The starting design was an antibody Fv against a pentapeptide repeat-containing protein from Nostocaceae, with both of its chains resting on a patch of the target's loops. All structures and binding outcomes here were predicted by computation, and none was measured in an experiment.

Target sequence: MQNLSNQPVKSAHELKRKYEAGERDFRAAELSKADLQETYLEGVDLSGANLDAAKLSKADLSGANLSGVYLRKANLRGANLSGADLFKDKLVGADLSEADLRGADLRGANLNGANLNAAKYDSYTVFPEDFDPISAKMMQLEE

Starting design: VH: QITLKESGPTLVKPTQTLTLTCTFSGFSASQYIIGISWIRQPPGKALEWLASIKLQTGDIYNPSLKSRLTVTKDTSKNQVVLTMTNMDPVDTATYYCARTNRRVFDYWGQGTLVTVSS VL: DIQMTQSPSSLSTSVGDRVTITCRASQDIEKYLAWYQQKPGKAPKLLIYDANKLQSGVASRFSGSGSGTDFTFTISSLQPEDVATYFCQQIDDYPTTFGQGTKLEIK

The two are predicted to dock like this:
Amino acid sequence: MQNLSNQPVKSAHELKRKYEAGERDFRAAELSKADLQETYLEGVDLSGANLDAAKLSKADLSGANLSGVYLRKANLRGANLSGADLFKDKLVGADLSEADLRGADLRGANLNGANLNAAKYDSYTVFPEDFDPISAKMMQLEE
Amino acid sequence: QITLKESGPTLVKPTQTLTLTCTFSGFSASQYIIGISWIRQPPGKALEWLASIKLQTGDIYNPSLKSRLTVTKDTSKNQVVLTMTNMDPVDTATYYCARTNRRVFDYWGQGTLVTVSS
Amino acid sequence: DIQMTQSPSSLSTSVGDRVTITCRASQDIEKYLAWYQQKPGKAPKLLIYDANKLQSGVASRFSGSGSGTDFTFTISSLQPEDVATYFCQQIDDYPTTFGQGTKLEIK
Repeated sequence: MQNLSNQPVKSAHELKRKYEAGERDFRAAELSKADLQETYLEGVDLSGANLDAAKLSKADLSGANLSGVYLRKANLRGANLSGADLFKDKLVGADLSEADLRGADLRGANLNGANLNAAKYDSYTVFPEDFDPISAKMMQLEE
Repeated sequence: QITLKESGPTLVKPTQTLTLTCTFSGFSASQYIIGISWIRQPPGKALEWLASIKLQTGDIYNPSLKSRLTVTKDTSKNQVVLTMTNMDPVDTATYYCARTNRRVFDYWGQGTLVTVSS
Repeated sequence: DIQMTQSPSSLSTSVGDRVTITCRASQDIEKYLAWYQQKPGKAPKLLIYDANKLQSGVASRFSGSGSGTDFTFTISSLQPEDVATYFCQQIDDYPTTFGQGTKLEIK
């Protein structure tokens, strides 16, 4: 019998409880539509998680591993994603307005229809090919 | 000039705990994207990634070794420390620390050979 | 884990020759592959990232190509200082993994 503690997290409440207990490994979490507004999630590993339509406004995801995460139509308005690994993220239709993306890695991310108005970036932020942060009305900050 | 240097014991007995220190200079611990990684190379074999730690945030470990590894940082001393428990002769390798930037290792220390033998 | 298979394991050729080394991933890694040079007794040096992008300060005779599962590293005209072991790294998924390397020598 496999250890059931390896089951993916399936609720915002479970995620918050485990984070407060010191856990940071939340790979493949099932958090579609979860309410994670203003939640502290610094440095978490959420790679491969489903966060489609999640409410993440003003959440602290700085330094998080979000690679390959589903974030379609997620609300990330004002979220702290500085230094986050957003490699190959599915961000179609996501609201990233006013998010902090300084130092974030967005290579391979799908930003079609995403709102990046007033989102912050710096010289360390890496964008998908053919993405133009000026056309997206992002704010370039000094590194 | 960016530099990294590994320090610690070169001979460890089986079952003992290995502690290695990476001392770095020439870049800021406060930069969001920058991390330090530990990579080892057994004699004649491929490199193996052990763990990474971002200097501003948290860490990530090779799952196959996670129960034996701890990486900590002291940014005031520009140091990152690797601890690896329950050493075995198969763990004999050259251990490197490297600066991690966007998942690649753009600057490496010279490496230190750690031999695990009775 | 993603396995990286390099070929050949060793190669001996002449100064001025074109050198080609290949790396195959056990699954599709898109373009997310790096190449390193390691001279005997020295630390590795990053040459190429994202399959074909040259790291700053690296000589233009080094290049990379490929995507998916098959990748090629090329030295357009071998120089004496290029004697080293060359290896690839996939950065597509954790754990990041390396090929076992190709030892390059001059005849």

Residues are numbered sequentially along each chain, not by an antibody scheme. CDR-H1 lay against target Ser82, Arg102, Gly103 and Tyr124, while CDR-H2 met target Glu42, Gly63 and Gly83. CDR-H3 reached target Asp85, Phe87, Arg107 and Val126. The light chain shared target Phe87 and formed salt bridges with target Lys88, Arg107 and Glu129.

## Heavy-chain Ile33 and light-chain Tyr94

Glycine in place of heavy-chain Ile33, together with proline in place of light-chain Tyr94, outperformed the starting design in silico. In CDR-H1, the isoleucine had rested against target Gly103 and Tyr124. Glycine only grazed target Gly83 and Gly103, and neighboring heavy-chain Ile34 took up the contact with Tyr124. In CDR-L3, the tyrosine had brushed target Asn65 and Asp85, whereas proline made no lasting contact. CDR-H1 may have settled better without the branched side chain, but neither substitution was tested alone. Both were carried forward.

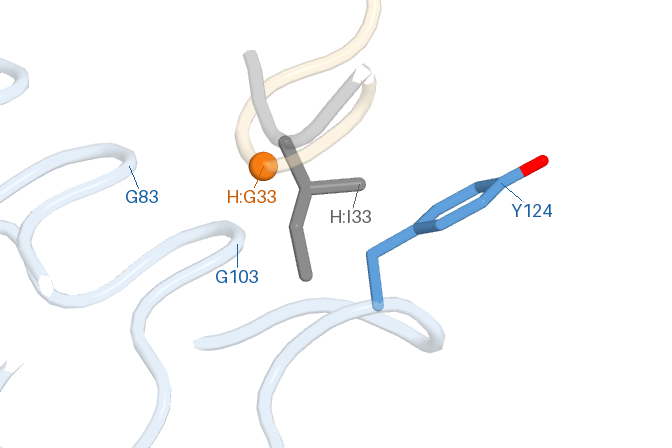
Glycine in place of heavy-chain Ile33, with the old side chain in gray, the new residue in orange and target Gly83, Gly103 and Tyr124 in blue. Each close-up shows one of several predicted models, with close polar atoms joined by dashes; the text goes by what most predictions agree on, which may be fewer bonds.

## Light-chain Asp92

Asparagine in place of light-chain Asp92 was predicted to be neutral. The salt bridge from this CDR-L3 residue to target Lys88 became a hydrogen bond, suggesting that an uncharged polar group of similar size could serve the lysine about as well. Aspartate stayed.

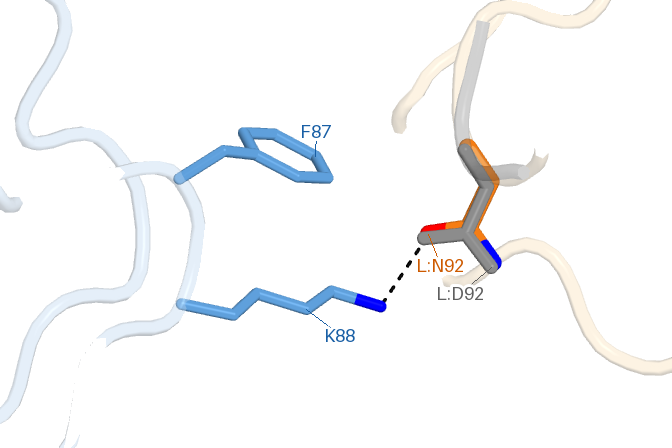
Asparagine in place of light-chain Asp92, with target Phe87 and Lys88.

## Heavy-chain Gln31

Glycine in place of heavy-chain Gln31 was predicted to weaken binding. The CDR-H1 glutamine had both leaned on target Tyr124 and hydrogen-bonded to it, while glycine made no consistent contact. The loss of a side chain against the aromatic ring was a likely cause, and glutamine was retained.

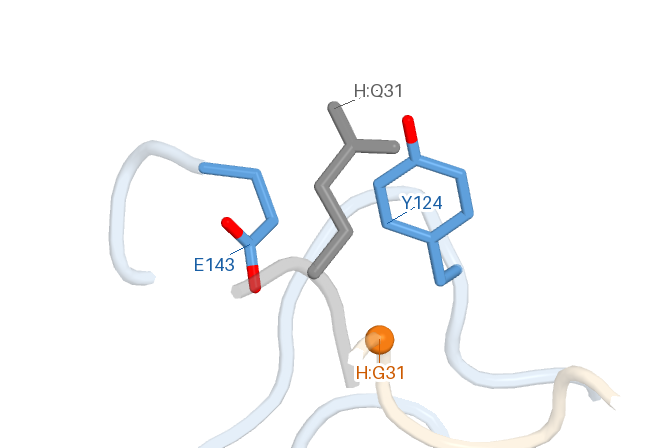
Glycine in place of heavy-chain Gln31, with target Tyr124 and Glu143.

## Heavy-chain Tyr32 and Arg103

A variant with valine in place of heavy-chain Tyr32 and glycine in place of heavy-chain Arg103 was strongly disfavored by the calculation. The CDR-H1 tyrosine had lain against target Ser82 and Arg102. The CDR-H3 arginine had formed a salt bridge with target Asp85 and covered Phe87, despite the nearby positive charge of target Arg107. The variant could not be placed reliably on the target, so its contacts were unknown. Losing the arginine's interactions was a plausible cause, but the two substitutions could not be separated. Neither was kept.

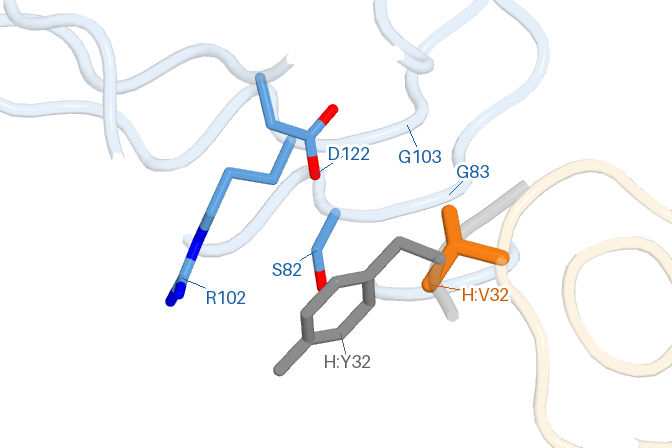
Valine in place of heavy-chain Tyr32, with target Ser82, Gly83, Arg102, Gly103 and Asp122.

## Heavy-chain Gln31

Tyrosine in place of heavy-chain Gln31 performed about as well in silico as the best design so far. It gave up the hydrogen bond to target Tyr124 but still rested on that residue, and it also reached target Glu143. Set beside the glycine result, this suggested that side-chain contact mattered more than the particular hydrogen bond. Glutamine remained.

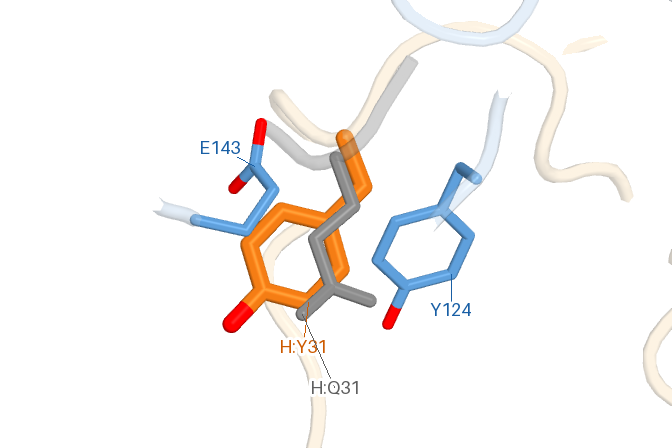
Tyrosine in place of heavy-chain Gln31, with target Tyr124 and Glu143.

## Heavy-chain Arg102

Histidine in place of heavy-chain Arg102 was predicted to strengthen binding. This CDR-H3 position kept its contact with target Val126 and the hydrogen bond from its own backbone to target Arg107. Histidine added packing against target Asp105 and a hydrogen bond to the backbone of target Tyr124, although heavy-chain Gln31 lost its bond to that tyrosine. The compact polar ring probably fitted better than a long cationic side chain near target Arg107. The variant became the best design so far.

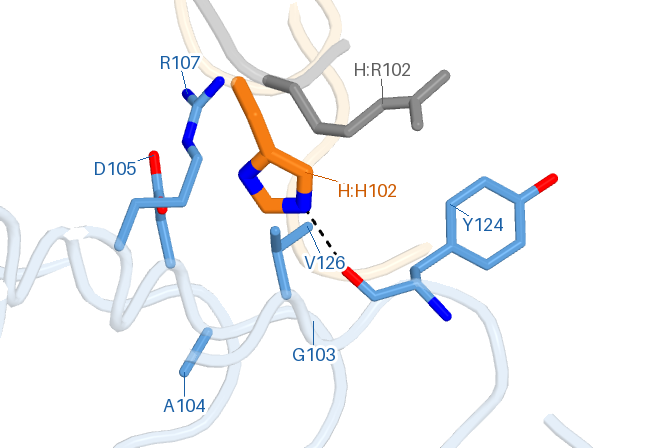
Histidine in place of heavy-chain Arg102, with target residues including Asp105, Arg107, Tyr124 and Val126.

## Light-chain Asp50

Proline in place of light-chain Asp50 was predicted to be highly deleterious. The CDR-L2 aspartate had formed a salt bridge with target Arg107, whereas proline found no stable partner. Light-chain Tyr49 now touched the arginine and hydrogen-bonded to it, but the backbone bond from heavy-chain His102 was lost. The carboxylate may have both offset the arginine's charge and held it in position for CDR-H3, which a neutral tyrosine apparently could not do. Aspartate was kept.

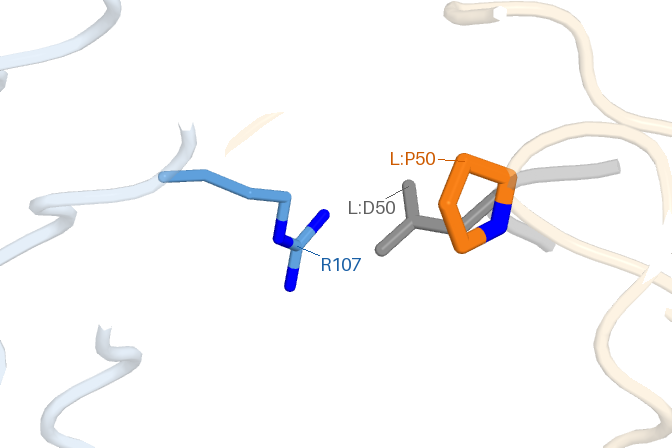
Proline in place of light-chain Asp50, with target Arg107.

## Heavy-chain Gln31

With lysine in place of heavy-chain Gln31, predicted binding was essentially unchanged. Glutamine at this stage simply rested on target Tyr124. Lysine did likewise and also met target Glu143. Its long aliphatic stem seemed to be another adequate way to cover the ring, and the substitution was not adopted.

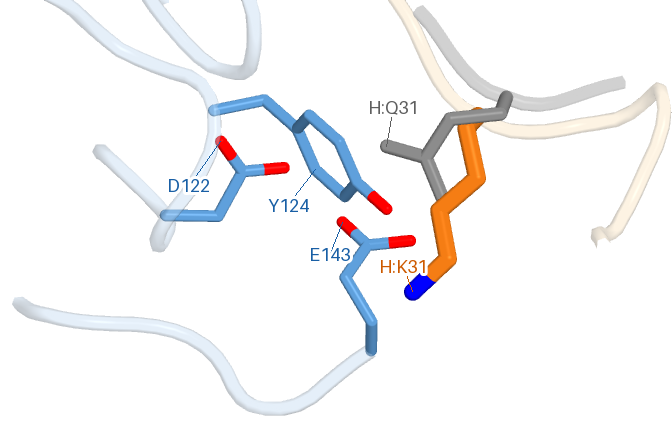
Lysine in place of heavy-chain Gln31, with target Asp122, Tyr124 and Glu143.

## Light-chain Tyr32

Arginine in place of light-chain Tyr32 underperformed in silico by a wide margin. Like the CDR-L1 tyrosine, it lay against target Phe87 and Lys88, but it put a positive charge beside the lysine, which lost its salt bridge with light-chain Glu30. Repulsion in this otherwise complementary acidic patch probably outweighed the return of the hydrogen bond between heavy-chain Gln31 and target Tyr124. Tyrosine stayed.

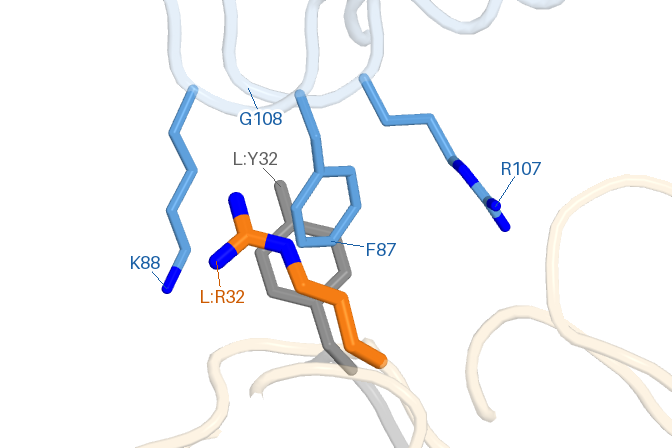
Arginine in place of light-chain Tyr32, with target Phe87, Lys88, Arg107 and Gly108.

## Heavy-chain Gln56

Lysine in place of heavy-chain Gln56 was neither favored nor disfavored by the calculation. The CDR-H2 glutamine had only skimmed target Glu42, and lysine made no persistent contact despite its complementary charge. Elsewhere, heavy-chain Gln31 regained its hydrogen bond to target Tyr124. Position 56 appeared too peripheral for this substitution to matter, and it remained glutamine.

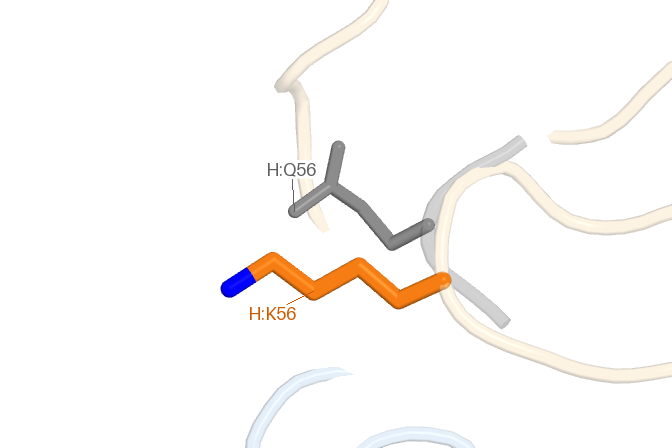
Lysine in place of heavy-chain Gln56, with no target residue near enough to be drawn.

## Light-chain Asp92

Glycine in place of light-chain Asp92 was predicted to be deleterious. The salt bridge to target Lys88 gave way to glancing contact with target Phe87 and Lys88. Light-chain Tyr32 gained a hydrogen bond to the backbone of target Gly108, while heavy-chain Thr57 lost contact with target Glu42. Since asparagine had been tolerated, the likely cost was the removal of a polar partner for the lysine, more than of the charge itself. The substitution was dropped.

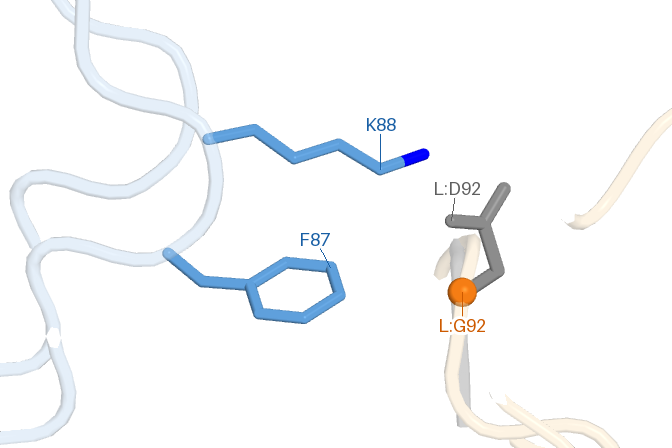
Glycine in place of light-chain Asp92, with target Phe87 and Lys88.

## Heavy-chain Tyr32

Proline in place of heavy-chain Tyr32 was predicted to be beneficial. Tyrosine had contacted target Ser82 and Arg102, and in this variant proline kept only Ser82, so the contacts did not explain the gain. Less bulk or a different loop shape may have suited CDR-H1. Proline was carried forward.

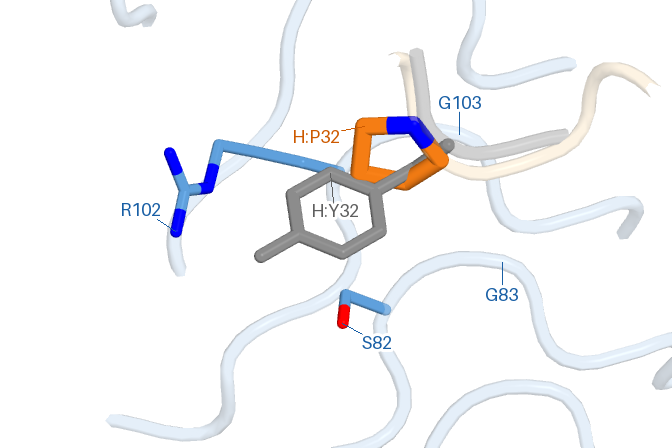
Proline in place of heavy-chain Tyr32, with target Ser82, Gly83, Arg102 and Gly103.

## Heavy-chain Thr57

Glycine in place of heavy-chain Thr57 was favored by the calculation. Threonine had pressed against target Glu42 and Ser62, whereas glycine lightly touched these and target Gly43 and Gly63. Around it, CDR-H2 changed partners. Heavy-chain Gly58 gained a backbone-to-backbone hydrogen bond with target Gly63, and heavy-chain Lys54 moved a hydrogen bond from the backbone of target Gly63 to that of Ala64. Heavy-chain Gln56 lost a bond to target Ser82, and heavy-chain Lys66 came near the like charge of target Arg27. Removing the side chain probably let the two backbones approach and pair. This became the best design so far.

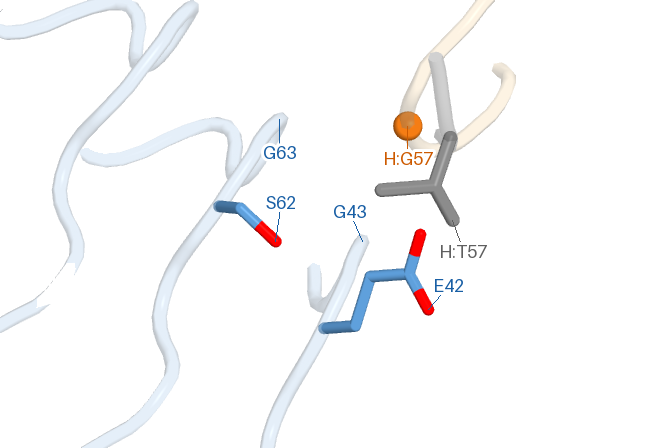
Glycine in place of heavy-chain Thr57, with target Glu42, Gly43, Ser62 and Gly63.

## Heavy-chain Ile34

Methionine in place of heavy-chain Ile34 made no clear difference to predicted binding. Both side chains sat against target Tyr124, suggesting that this CDR-H1 contact accepted either a branched or a linear hydrophobic group. Isoleucine was retained.

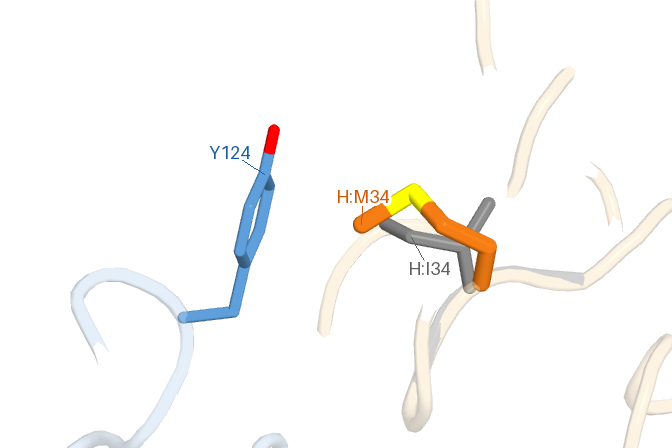
Methionine in place of heavy-chain Ile34, with target Tyr124.

## Heavy-chain Pro32

Alanine in place of heavy-chain Pro32 was predicted to be neutral. In the best design so far, proline touched both target Ser82 and Arg102, while alanine touched only Ser82. Their similar performance suggested that the earlier gain owed more to shedding tyrosine's bulk than to proline's rigidity. Proline stayed.

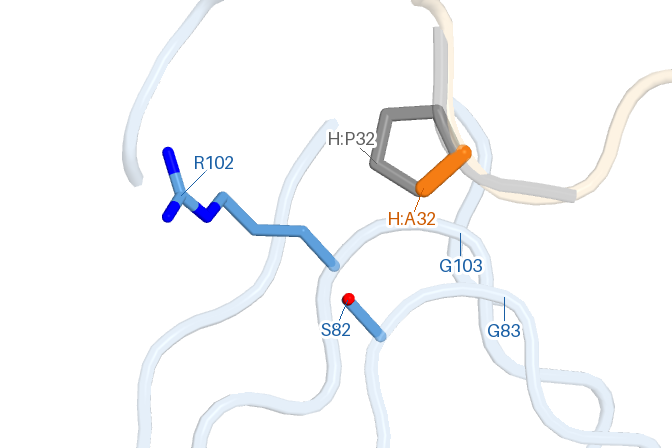
Alanine in place of heavy-chain Pro32, with target Ser82, Gly83, Arg102 and Gly103.

## The resulting design

The best design overall had proline in place of Tyr32, glycine in place of Ile33, glycine in place of Thr57 and histidine in place of Arg102 in the heavy chain, plus proline in place of light-chain Tyr94. It far outperformed the starting design in silico, and its interface was predicted with confidence.

Final design: VH: QITLKESGPTLVKPTQTLTLTCTFSGFSASQPGIGISWIRQPPGKALEWLASIKLQGGDIYNPSLKSRLTVTKDTSKNQVVLTMTNMDPVDTATYYCARTNHRVFDYWGQGTLVTVSS VL: DIQMTQSPSSLSTSVGDRVTITCRASQDIEKYLAWYQQKPGKAPKLLIYDANKLQSGVASRFSGSGSGTDFTFTISSLQPEDVATYFCQQIDDPPTTFGQGTKLEIK

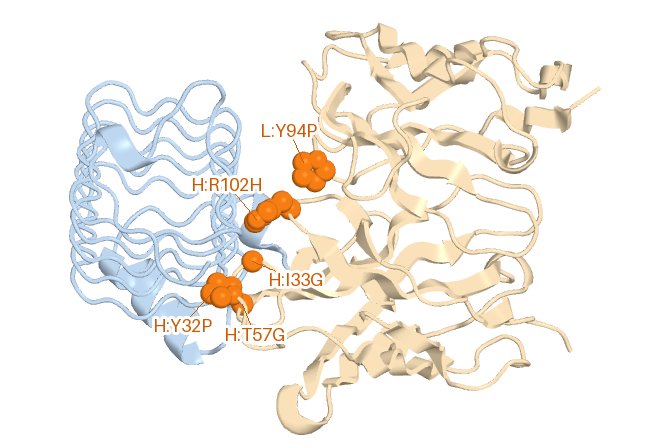
The whole final complex, with the target in pale blue, the binder in pale orange and the side chains that differ from the start as orange spheres.

## What the predictions favored

On the light chain, the predictions favored partners for the target's basic residues: an acid at position 50 for target Arg107, and an acid or amide at 92 for target Lys88. An uncharged aromatic at light-chain 32 suited target Phe87 and Lys88. Light-chain Glu30 and Lys31 supplied further salt bridges but were never varied.

On the heavy chain, they favored histidine at 102, against target Asp105 and Val126, and side chains at 31 and 34 large enough to cover target Tyr124, with some freedom of identity. Small residues suited the target's serine- and glycine-containing loops: proline or alanine at heavy-chain 32, glycine at 57 and possibly glycine at 33, which was introduced only as part of a pair. Heavy-chain Arg103 appeared worth keeping for target Asp85 and Phe87, though that evidence also came from a double substitution.

The predictions argued against leaving target Arg107 without its acidic partner, placing positive charge beside target Lys88, or trimming heavy-chain 31 or light-chain 92 to glycine. Removing a side chain seemed to help where it let backbones pair, and to hurt where it only took a useful contact away.